Interviewer: What is the target, and where does the binder sit on it?

Designer: It is a bacterial protein containing a pyridoxamine 5'-phosphate oxidase N-terminal domain. The binder, a nanobody, covers a patch made of strands, a short loop and part of a helix. All structures and binding effects described here are computed predictions, not laboratory measurements.

Interviewer: The target sequence is: MNQLISKIIQHEGAATIVTYSGGEPHLTATWNSYIELDKTGQLLIPAGGYHKTESNINSGSKLIMLIASKEVAGKQGMGTGLRLTGSAVFVAEGNVFNKTKNRFNWARAVLVFTVEKIEQLI

The starting nanobody is: QVQLQESGGGLVQAGGSLRLSCAASGTISSIKTAGWYRQAPGKERELVAGINIIDFTYYADSVKGRFTISRDNAKNTVYLQMNSLKPEDTAVYYCAVTSTAGPLTESSFKYWGQGTQVTVSS

Folding the sequences together gives this model.
């Protein structure tokens, strides 16, 4: 399963990020090319804005991410997508942040996403 | 209270194989994140293999291709298959587990085994 995440994010595409305030969803996005799967098994996403997303997470929201690519074979032909659900934190200091800041000088933080559930949609 | 029972260690000649087992019992719902650490005399303890809730696996460079971590959720047991063993693999091996999702880092593991000695003779 982590092999499929790696395959998808090697192809450019938009990735959707969803958090909740109560029952109210907040949608934002990143690019597949911005997502890094690190060696501890976490997904790292540079954060420039994402202030509402961060507020929702700090209030206890889970994070849902959809990643997809038409360039990766799915269950029924070319094209696949994953729904990833888990918890996240924003990190604005330390080695992980400094590494992210070097790649993305506009980043104020890195969104560190710990995936708890993975669903292949197609 | 959670107890970890490690088994499968011992003395083996170089080139040989061992399979370590770590069975969890007590008040643990299921193993979500697991790792095998080792510590040789005079050296720092290191993570040699880890597996998380979505079956992401990590292997230290020194053991890649030779060691395989696996998990049996029905038995609440984690395994480390160690092939093509070398004298430098000699160490005390520790099982580390937790019942939550998380990164493959020492701080993520709530429960630690007592360790099992692996000795690889030349």
């Amino acid at each position: 399963m982590n092999q499929l995440i790696s395959k998808i994010i090697q192809h450019e595409g938009a990735a959707t990020i969803v958090t909740y305030s109560g029952g109210e969803p907040h949608l934002t996005a990143t690019w597949n090319s911005y997502i890094e799967l690190d060696k501890t098994g976490q997904l790292l996403i540079p954060a420039g804005g994402y202030h509402k997303t961060e507020s929702n997470i700090n209030s206890g929201s889970k994070l849902i991410m959809l990643i997809a690519s038409k360039e990766v074979a799915g269950k029924q032909g070319m094209g696949t997508g994953l729904r990833l659900t888990g918890s996240a934190v924003f990190v604005a200091e330390g080695n992980v942040f400094n590494k992210t800041k070097n790649r993305f000088n506009w980043a104020r933080a890195v969104l560190v996403f710990t995936v708890e559930k993975i669903e292949q949609l197609i | 209270q959670v107890q970890l029972q490690e088994s499968g260690g011992g003395l083996v000649q170089a080139g040989g194989s061992l399979r370590l087992s770590c069975a969890a019992s007590g008040t643990i719902s299921s193993i979500k994140t697991a790792g095998w650490y080792r510590q040789a005399p005079g050296k720092e303890r290191e993570l040699v293999a880890g597996i998380n809730i979505i079956d992401f696996t990590y292997y230290a460079d020194s053991v890649k291709g030779r060691f395989t971590i696996s998990r049996d959720n029905a038995k609440n047991t984690v395994y480390l298959q160690m092939n093509s063993l070398k004298p430098e693999d000699t160490a005390v091996y520790y099982c580390a587990v937790t019942s939550t999702a998380g990164p493959l880092t020492e701080s993520s593991f709530k429960y630690w085994g007592q360790g099992t000695q692996v000795t690889v003779s030349s």

How do they meet?

Designer: Numbering runs sequentially along each chain, without an antibody scheme. In the binder's CDR2 loop, Ile53 rests on target Glu116, and Ile54 on Val115 and Ile118. Binder Phe56 lies against Asn2, Leu37 and the loop from Lys39 to Gly41, while Tyr58 meets Lys39. CDR3 reaches target Thr40, Gln42 and Glu116. This design is the initial baseline.

Interviewer: The first candidate carries Ile54→Val, Phe56→Met and Leu104→Ile. How does it fare?

Designer: Predicted binding is greatly reduced. Valine shortens the side chain facing target Val115 and Ile118, methionine removes the ring beside Leu37, and isoleucine adds branching near a backbone hydrogen bond with Thr40. Each could loosen the fit, but no reliable complex emerges to show new contacts.

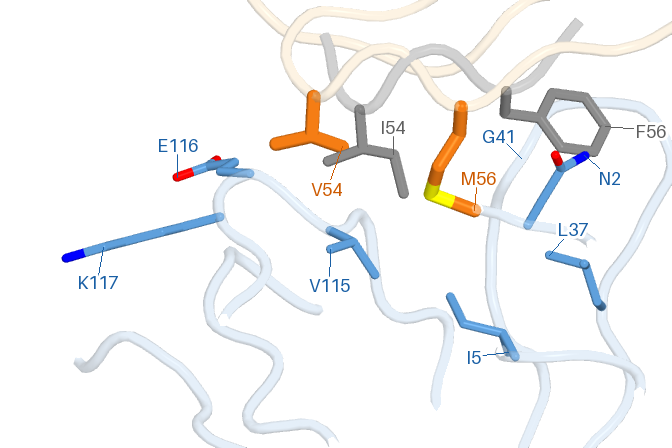
Phe56→Met and Ile54→Val near target Leu37 and Val115, with old side chains gray, new ones orange and target residues blue. These views use one predicted model apiece and draw its polar contacts as dashes; the discussion ignores those that don't recur across predictions.

Interviewer: What about Phe56→Met with Tyr58→Leu and Thr105→Pro?

Designer: The calculation strongly disfavors it. Both rings that lie against target Lys39 disappear, and proline constrains the backbone where binder Thr105 meets target Thr40. The binder's placement becomes uncertain, so lost packing is only a likely cause.

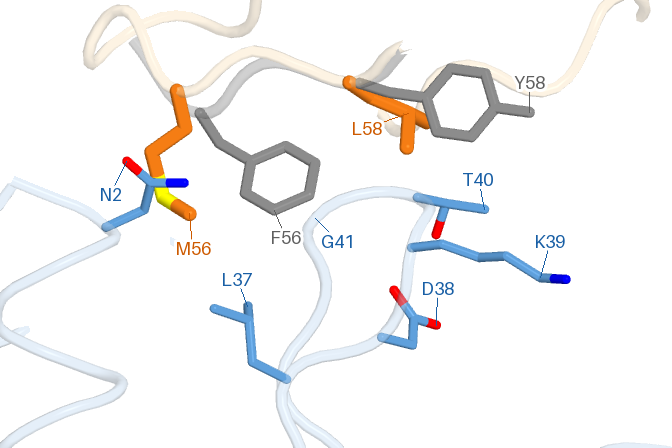
Phe56→Met and Tyr58→Leu overlaid on the baseline pose, beside target Leu37 through Gly41.

Interviewer: And Ile54→Met, Phe56→Asn and Pro103→Tyr?

Designer: That is far inferior by the score, with no dependable pose. Small, polar asparagine probably cannot cover target Leu37 as phenylalanine does. Methionine also changes the shape facing target Ile118, and tyrosine adds bulk where proline meets Gln42.

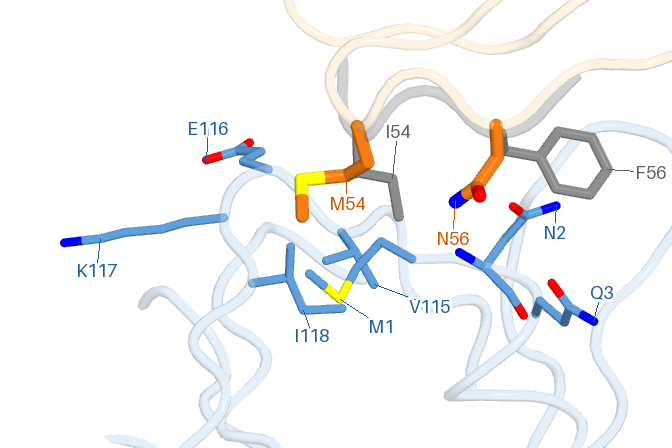
Phe56→Asn and Ile54→Met on the baseline pose, with target Asn2, Val115 and Ile118.

Interviewer: What comes of Thr57→Pro with Ala101→Pro?

Designer: The modelled interaction gets much weaker. In the baseline, binder Thr57 only grazes target Asn2, and Ala101 sits against target Glu116. Proline restricts the backbone and removes an amide hydrogen, so either loop may be distorted, though the new arrangement is unresolved.

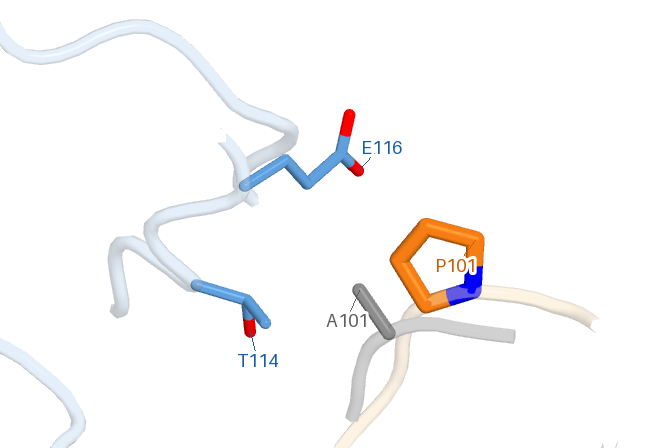
Ala101→Pro beside target Thr114 and Glu116.

Interviewer: How do Asn52→Glu and Leu104→Ser compare?

Designer: The pair is predicted to be highly deleterious, leaving no trustworthy pose. Binder Leu104 both leans on target Thr40 and shares a backbone hydrogen bond with it. Serine could keep that bond but offers little packing surface. Glutamate adds charge where Asn52 brushes target Gly41.

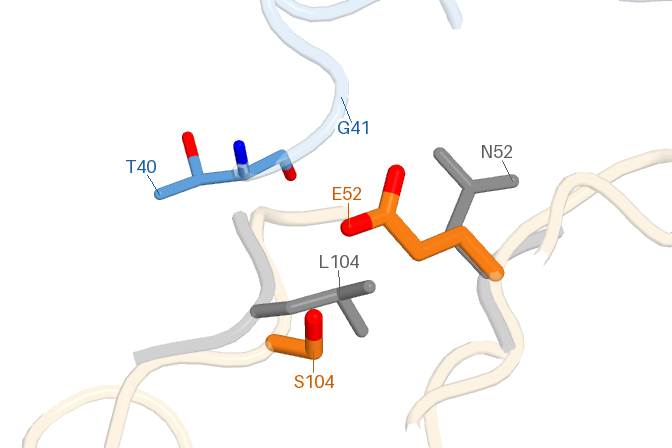
Asn52→Glu and Leu104→Ser on the baseline pose, near target Thr40 and Gly41.

Interviewer: Next is Tyr58→Glu with Thr105→His.

Designer: Predicted binding is sharply reduced, and the binder has no settled position. Glutamate might in principle pair with target Lys39, but it gives up the ring that can lie along lysine's hydrocarbon stem. Histidine may also be too bulky to replace threonine against target Thr40.

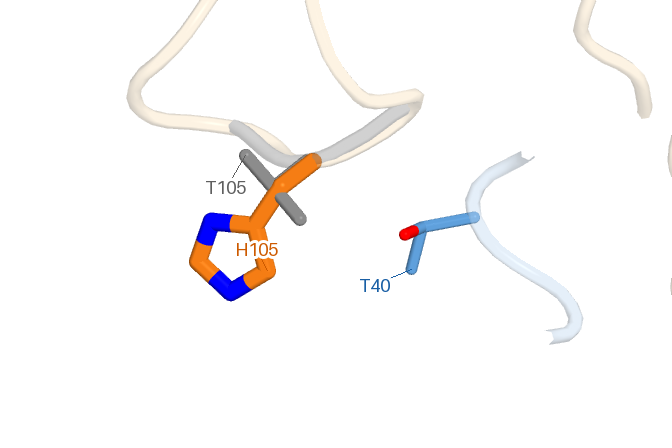
Thr105→His on the baseline pose, next to target Thr40.

Interviewer: What happens with Ile53→Leu, Ile54→Val and Phe56→His?

Designer: They are heavily disfavored by the calculation. Two side chains facing the target strand from Val115 to Ile118 change shape, and the ring beside Leu37 becomes smaller and more polar. Without a credible complex, their effects cannot be traced.

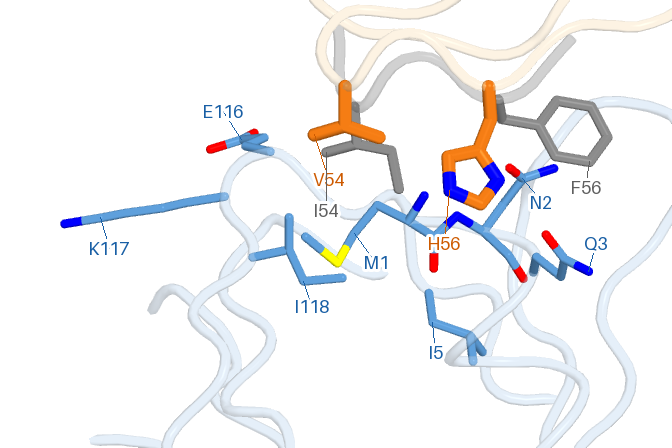
Phe56→His and Ile54→Val on the baseline pose, with target Asn2, Glu116 and Ile118.

Interviewer: And Phe56→Ile, Tyr58→Phe and Leu104→Val?

Designer: This candidate is far inferior by the score, and its placement is unreliable. Position 56 loses its flat ring, position 58 its hydroxyl, and position 104 some reach toward target Thr40. All the replacements are hydrophobic, which suggests that hydrophobicity alone is insufficient.

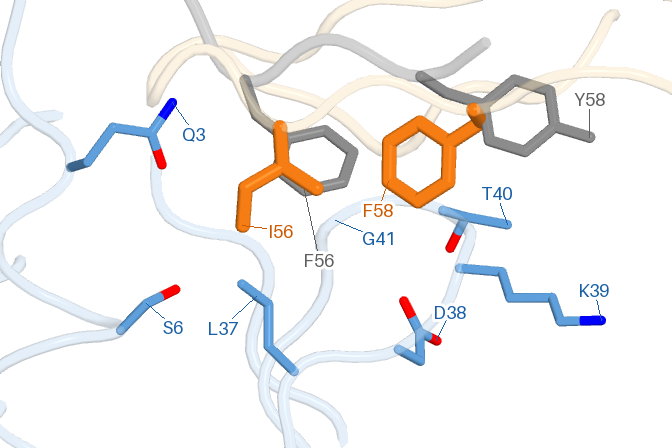
Phe56→Ile and Tyr58→Phe beside target Leu37 through Gly41.

Interviewer: What do Ile54→Asp, Pro103→Arg and Thr105→Lys do?

Designer: They make the modelled interaction far weaker. Aspartate puts a charge where isoleucine meets nonpolar target Val115 and Ile118, and burying charge is usually costly. Long cationic side chains also replace compact ones at target Gln42 and Thr40. No clear pose results.

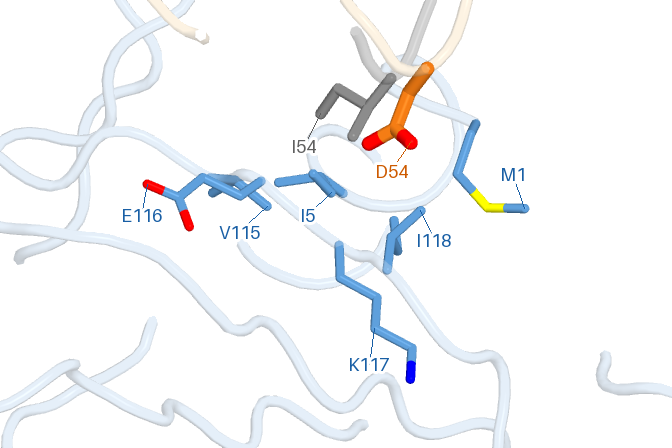
Ile54→Asp on the baseline pose, facing target Val115 through Ile118.

Interviewer: How about Ile53→Tyr, Thr57→Arg and Leu104→Trp?

Designer: The set is predicted to be severely deleterious. The original residues touch target Glu116, Asn2 and Thr40 respectively, and every replacement is larger. Crowding is plausible, although the prediction is too uncertain to show it.

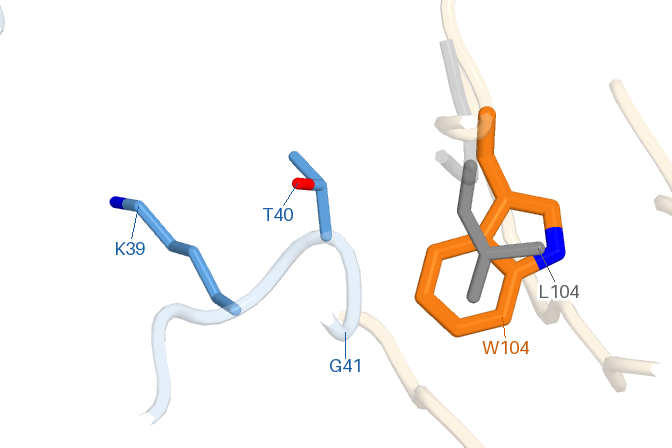
Leu104→Trp on the baseline pose, by target Lys39, Thr40 and Gly41.

Interviewer: What about Thr33→Ile, Ile53→Val and Thr100→Glu?

Designer: Predicted binding is improved, and all three mutations enter the baseline. Val53 rests on target Glu116 as isoleucine does. Binder position 33 in CDR1 and position 100 in CDR3 have no consistent target contact before or after, so the contacts do not explain the gain.

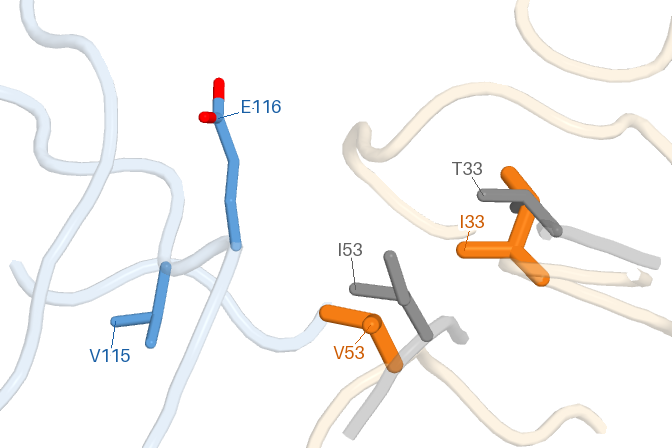
Ile53→Val and Thr33→Ile, with target Val115 and Glu116.

Interviewer: From there, how do Phe56→Leu and Ala101→Val fare?

Designer: The calculation strongly disfavors them and finds no convincing pose. Leucine lacks the broad face that phenylalanine presents to the target loop, while valine adds branching where alanine meets target Glu116. Either could spoil the fit.

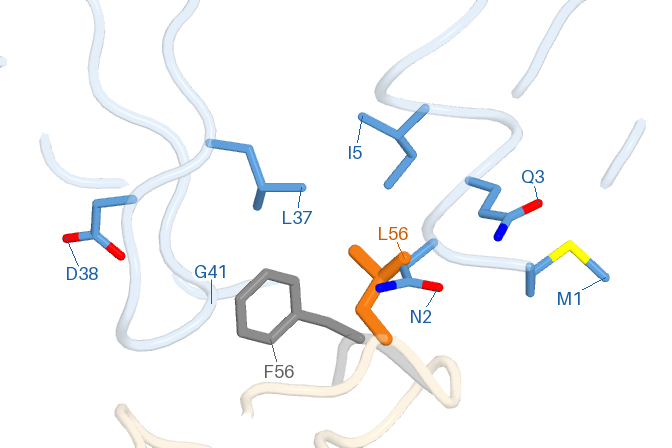
Phe56→Leu on the baseline pose, near target Asn2, Leu37 and Gly41.

Interviewer: And Gly102→Lys with Leu104→Tyr?

Designer: The modelled interaction gets much weaker. Binder Gly102 just skims target Thr114, where there may be little room for lysine, and tyrosine might disturb the packing and backbone bond at target Thr40. The new contacts cannot be assigned reliably.

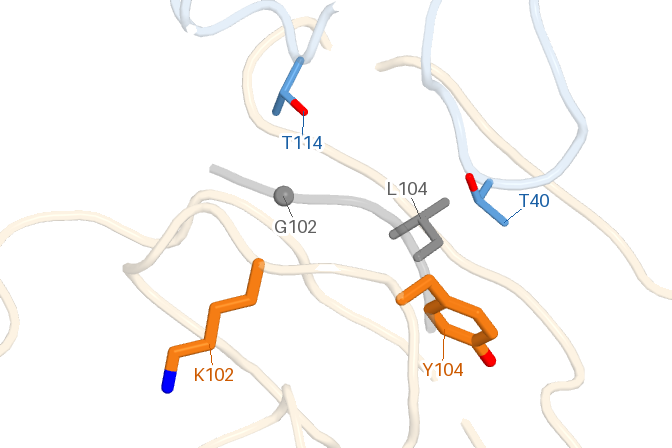
Leu104→Tyr and Gly102→Lys on the baseline pose, with target Thr40 and Thr114.

Interviewer: Next is Val53→Gln with Gly102→Ala.

Designer: This candidate is superior by the score and becomes the baseline. Binder position 53 trades packing on target Glu116 for a hydrogen bond to the backbone of Val115. Glutamine's length and amide group suit an exposed strand backbone. Ala102 skims target Thr114 as glycine does. The new bond is a plausible cause, but neither mutation is tested alone.

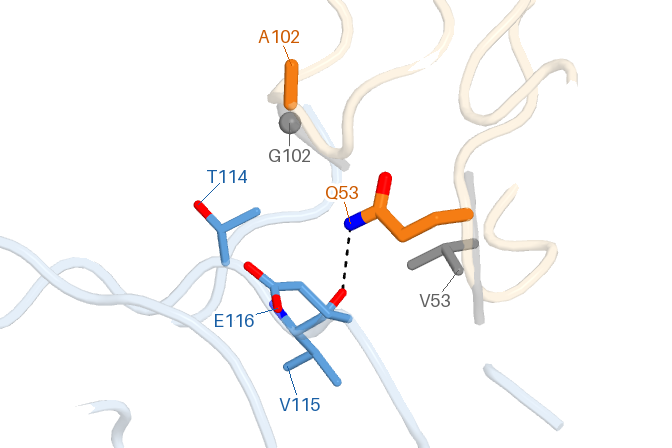
Val53→Gln and Gly102→Ala beside target Thr114, Val115 and Glu116.

Interviewer: What comes of Asp55→Tyr and Phe56→Met?

Designer: Predicted binding is greatly reduced, with no well-defined complex. Binder Asp55 hydrogen-bonds through its backbone to target Asn2, and tyrosine could shift that backbone. The neighboring ring is also lost again, so the blame cannot be divided.

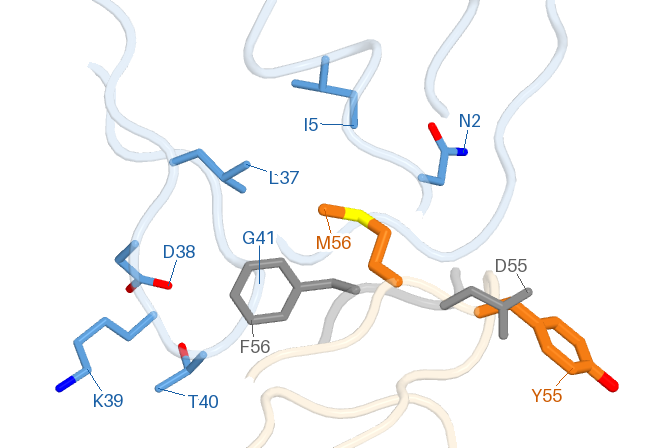
Phe56→Met and Asp55→Tyr, with target Asn2 and Leu37 through Gly41.

Interviewer: How about Gln53→Val, Glu100→Lys and Ala102→Gly?

Designer: They are predicted to be deleterious, though less drastically, and the baseline stays. Val53 returns to packing on target Glu116 and loses the bond to Val115, while Gly102 still grazes Thr114. That fits a useful role for glutamine, but the charge reversal at binder position 100 could matter even without a lasting contact.

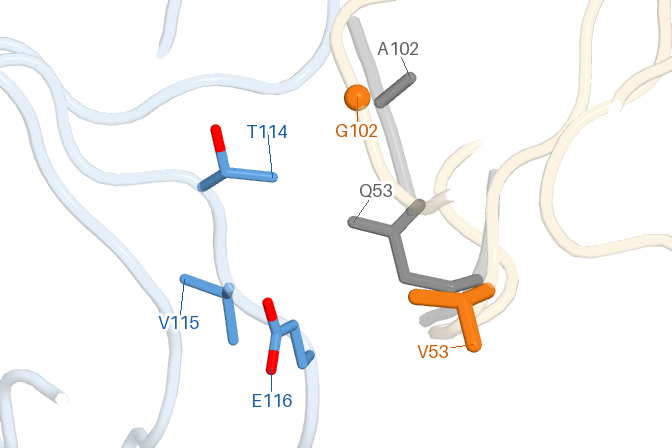
Gln53→Val and Ala102→Gly beside target Thr114, Val115 and Glu116.

Interviewer: What do Ile54→Tyr, Ala101→Tyr and Leu104→Asn do?

Designer: The result is far inferior by the score and cannot be placed with confidence. Large rings may crowd the target strand, where Ile54 packs and Ala101 now only lightly touches Thr114 and Glu116. Asparagine also removes nonpolar surface from beside target Thr40.

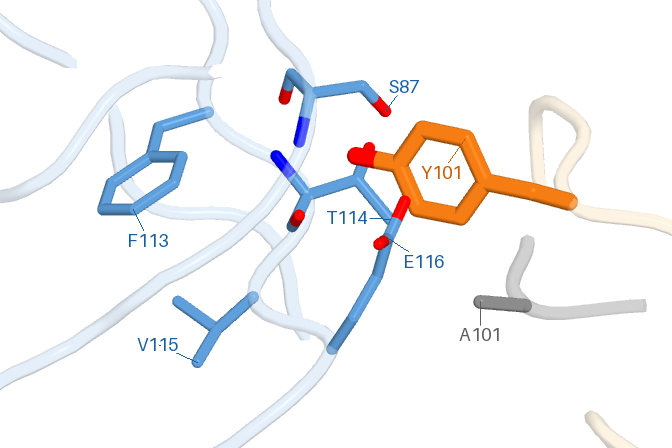
Ala101→Tyr on the baseline pose, near target Ser87, Thr114 and Glu116.

Interviewer: And Thr98→Ser with Pro103→Gly?

Designer: The pair is favored by the calculation and carried forward. Binder position 98 has no stable target contact either way. Gly103 gives up proline's packing on target Gln42, only brushing it and Thr40, while binder Ala101 settles back against target Glu116. Glycine's flexibility may let CDR3 adjust, though serine could contribute too.

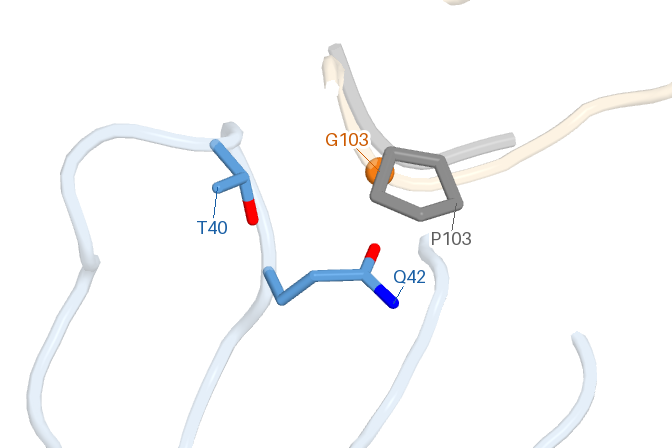
Pro103→Gly beside target Thr40 and Gln42.

Interviewer: Which design is best overall?

Designer: That one, with predicted binding greatly improved over the start and a confidently modelled interface. It carries Thr33→Ile, Ile53→Gln, Thr98→Ser, Thr100→Glu, Gly102→Ala and Pro103→Gly.

Its sequence is: QVQLQESGGGLVQAGGSLRLSCAASGTISSIKIAGWYRQAPGKERELVAGINQIDFTYYADSVKGRFTISRDNAKNTVYLQMNSLKPEDTAVYYCAVSSEAAGLTESSFKYWGQGTQVTVSS

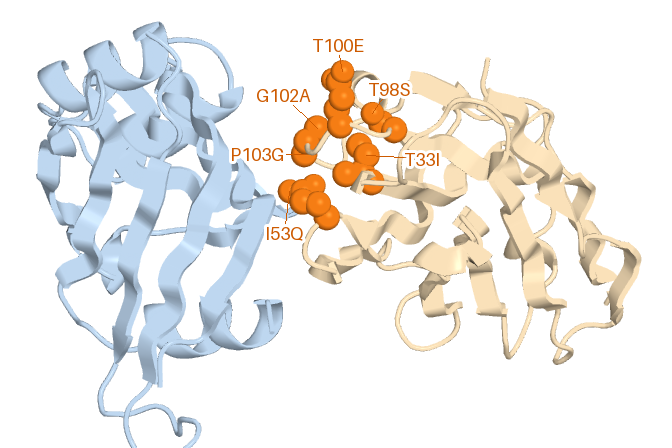
The whole final complex, with the target pale blue, the binder pale orange and side chains that differ from the start as orange spheres.

Interviewer: So what does this target want from a binder?

Designer: In CDR2, the predictions favor isoleucine at 54 against target Val115 and Ile118, phenylalanine at 56 over Leu37 and the adjoining loop, and tyrosine at 58 along Lys39. Hydrogen bonds complete the fit, from Gln53 to the target's Val115 backbone and from the backbones of Ile54 and Asp55 to target Asn2. In CDR3, they favor small residues at 101 to 103, then Leu104 and Thr105 against target Thr40, with Leu104's backbone bond intact.

They disfavor candidates that replace Ile54, Phe56 or Leu104, even with similar side chains, or that add bulk at 101 to 103. Because every mutation comes with others, these preferences describe combinations more firmly than single residues.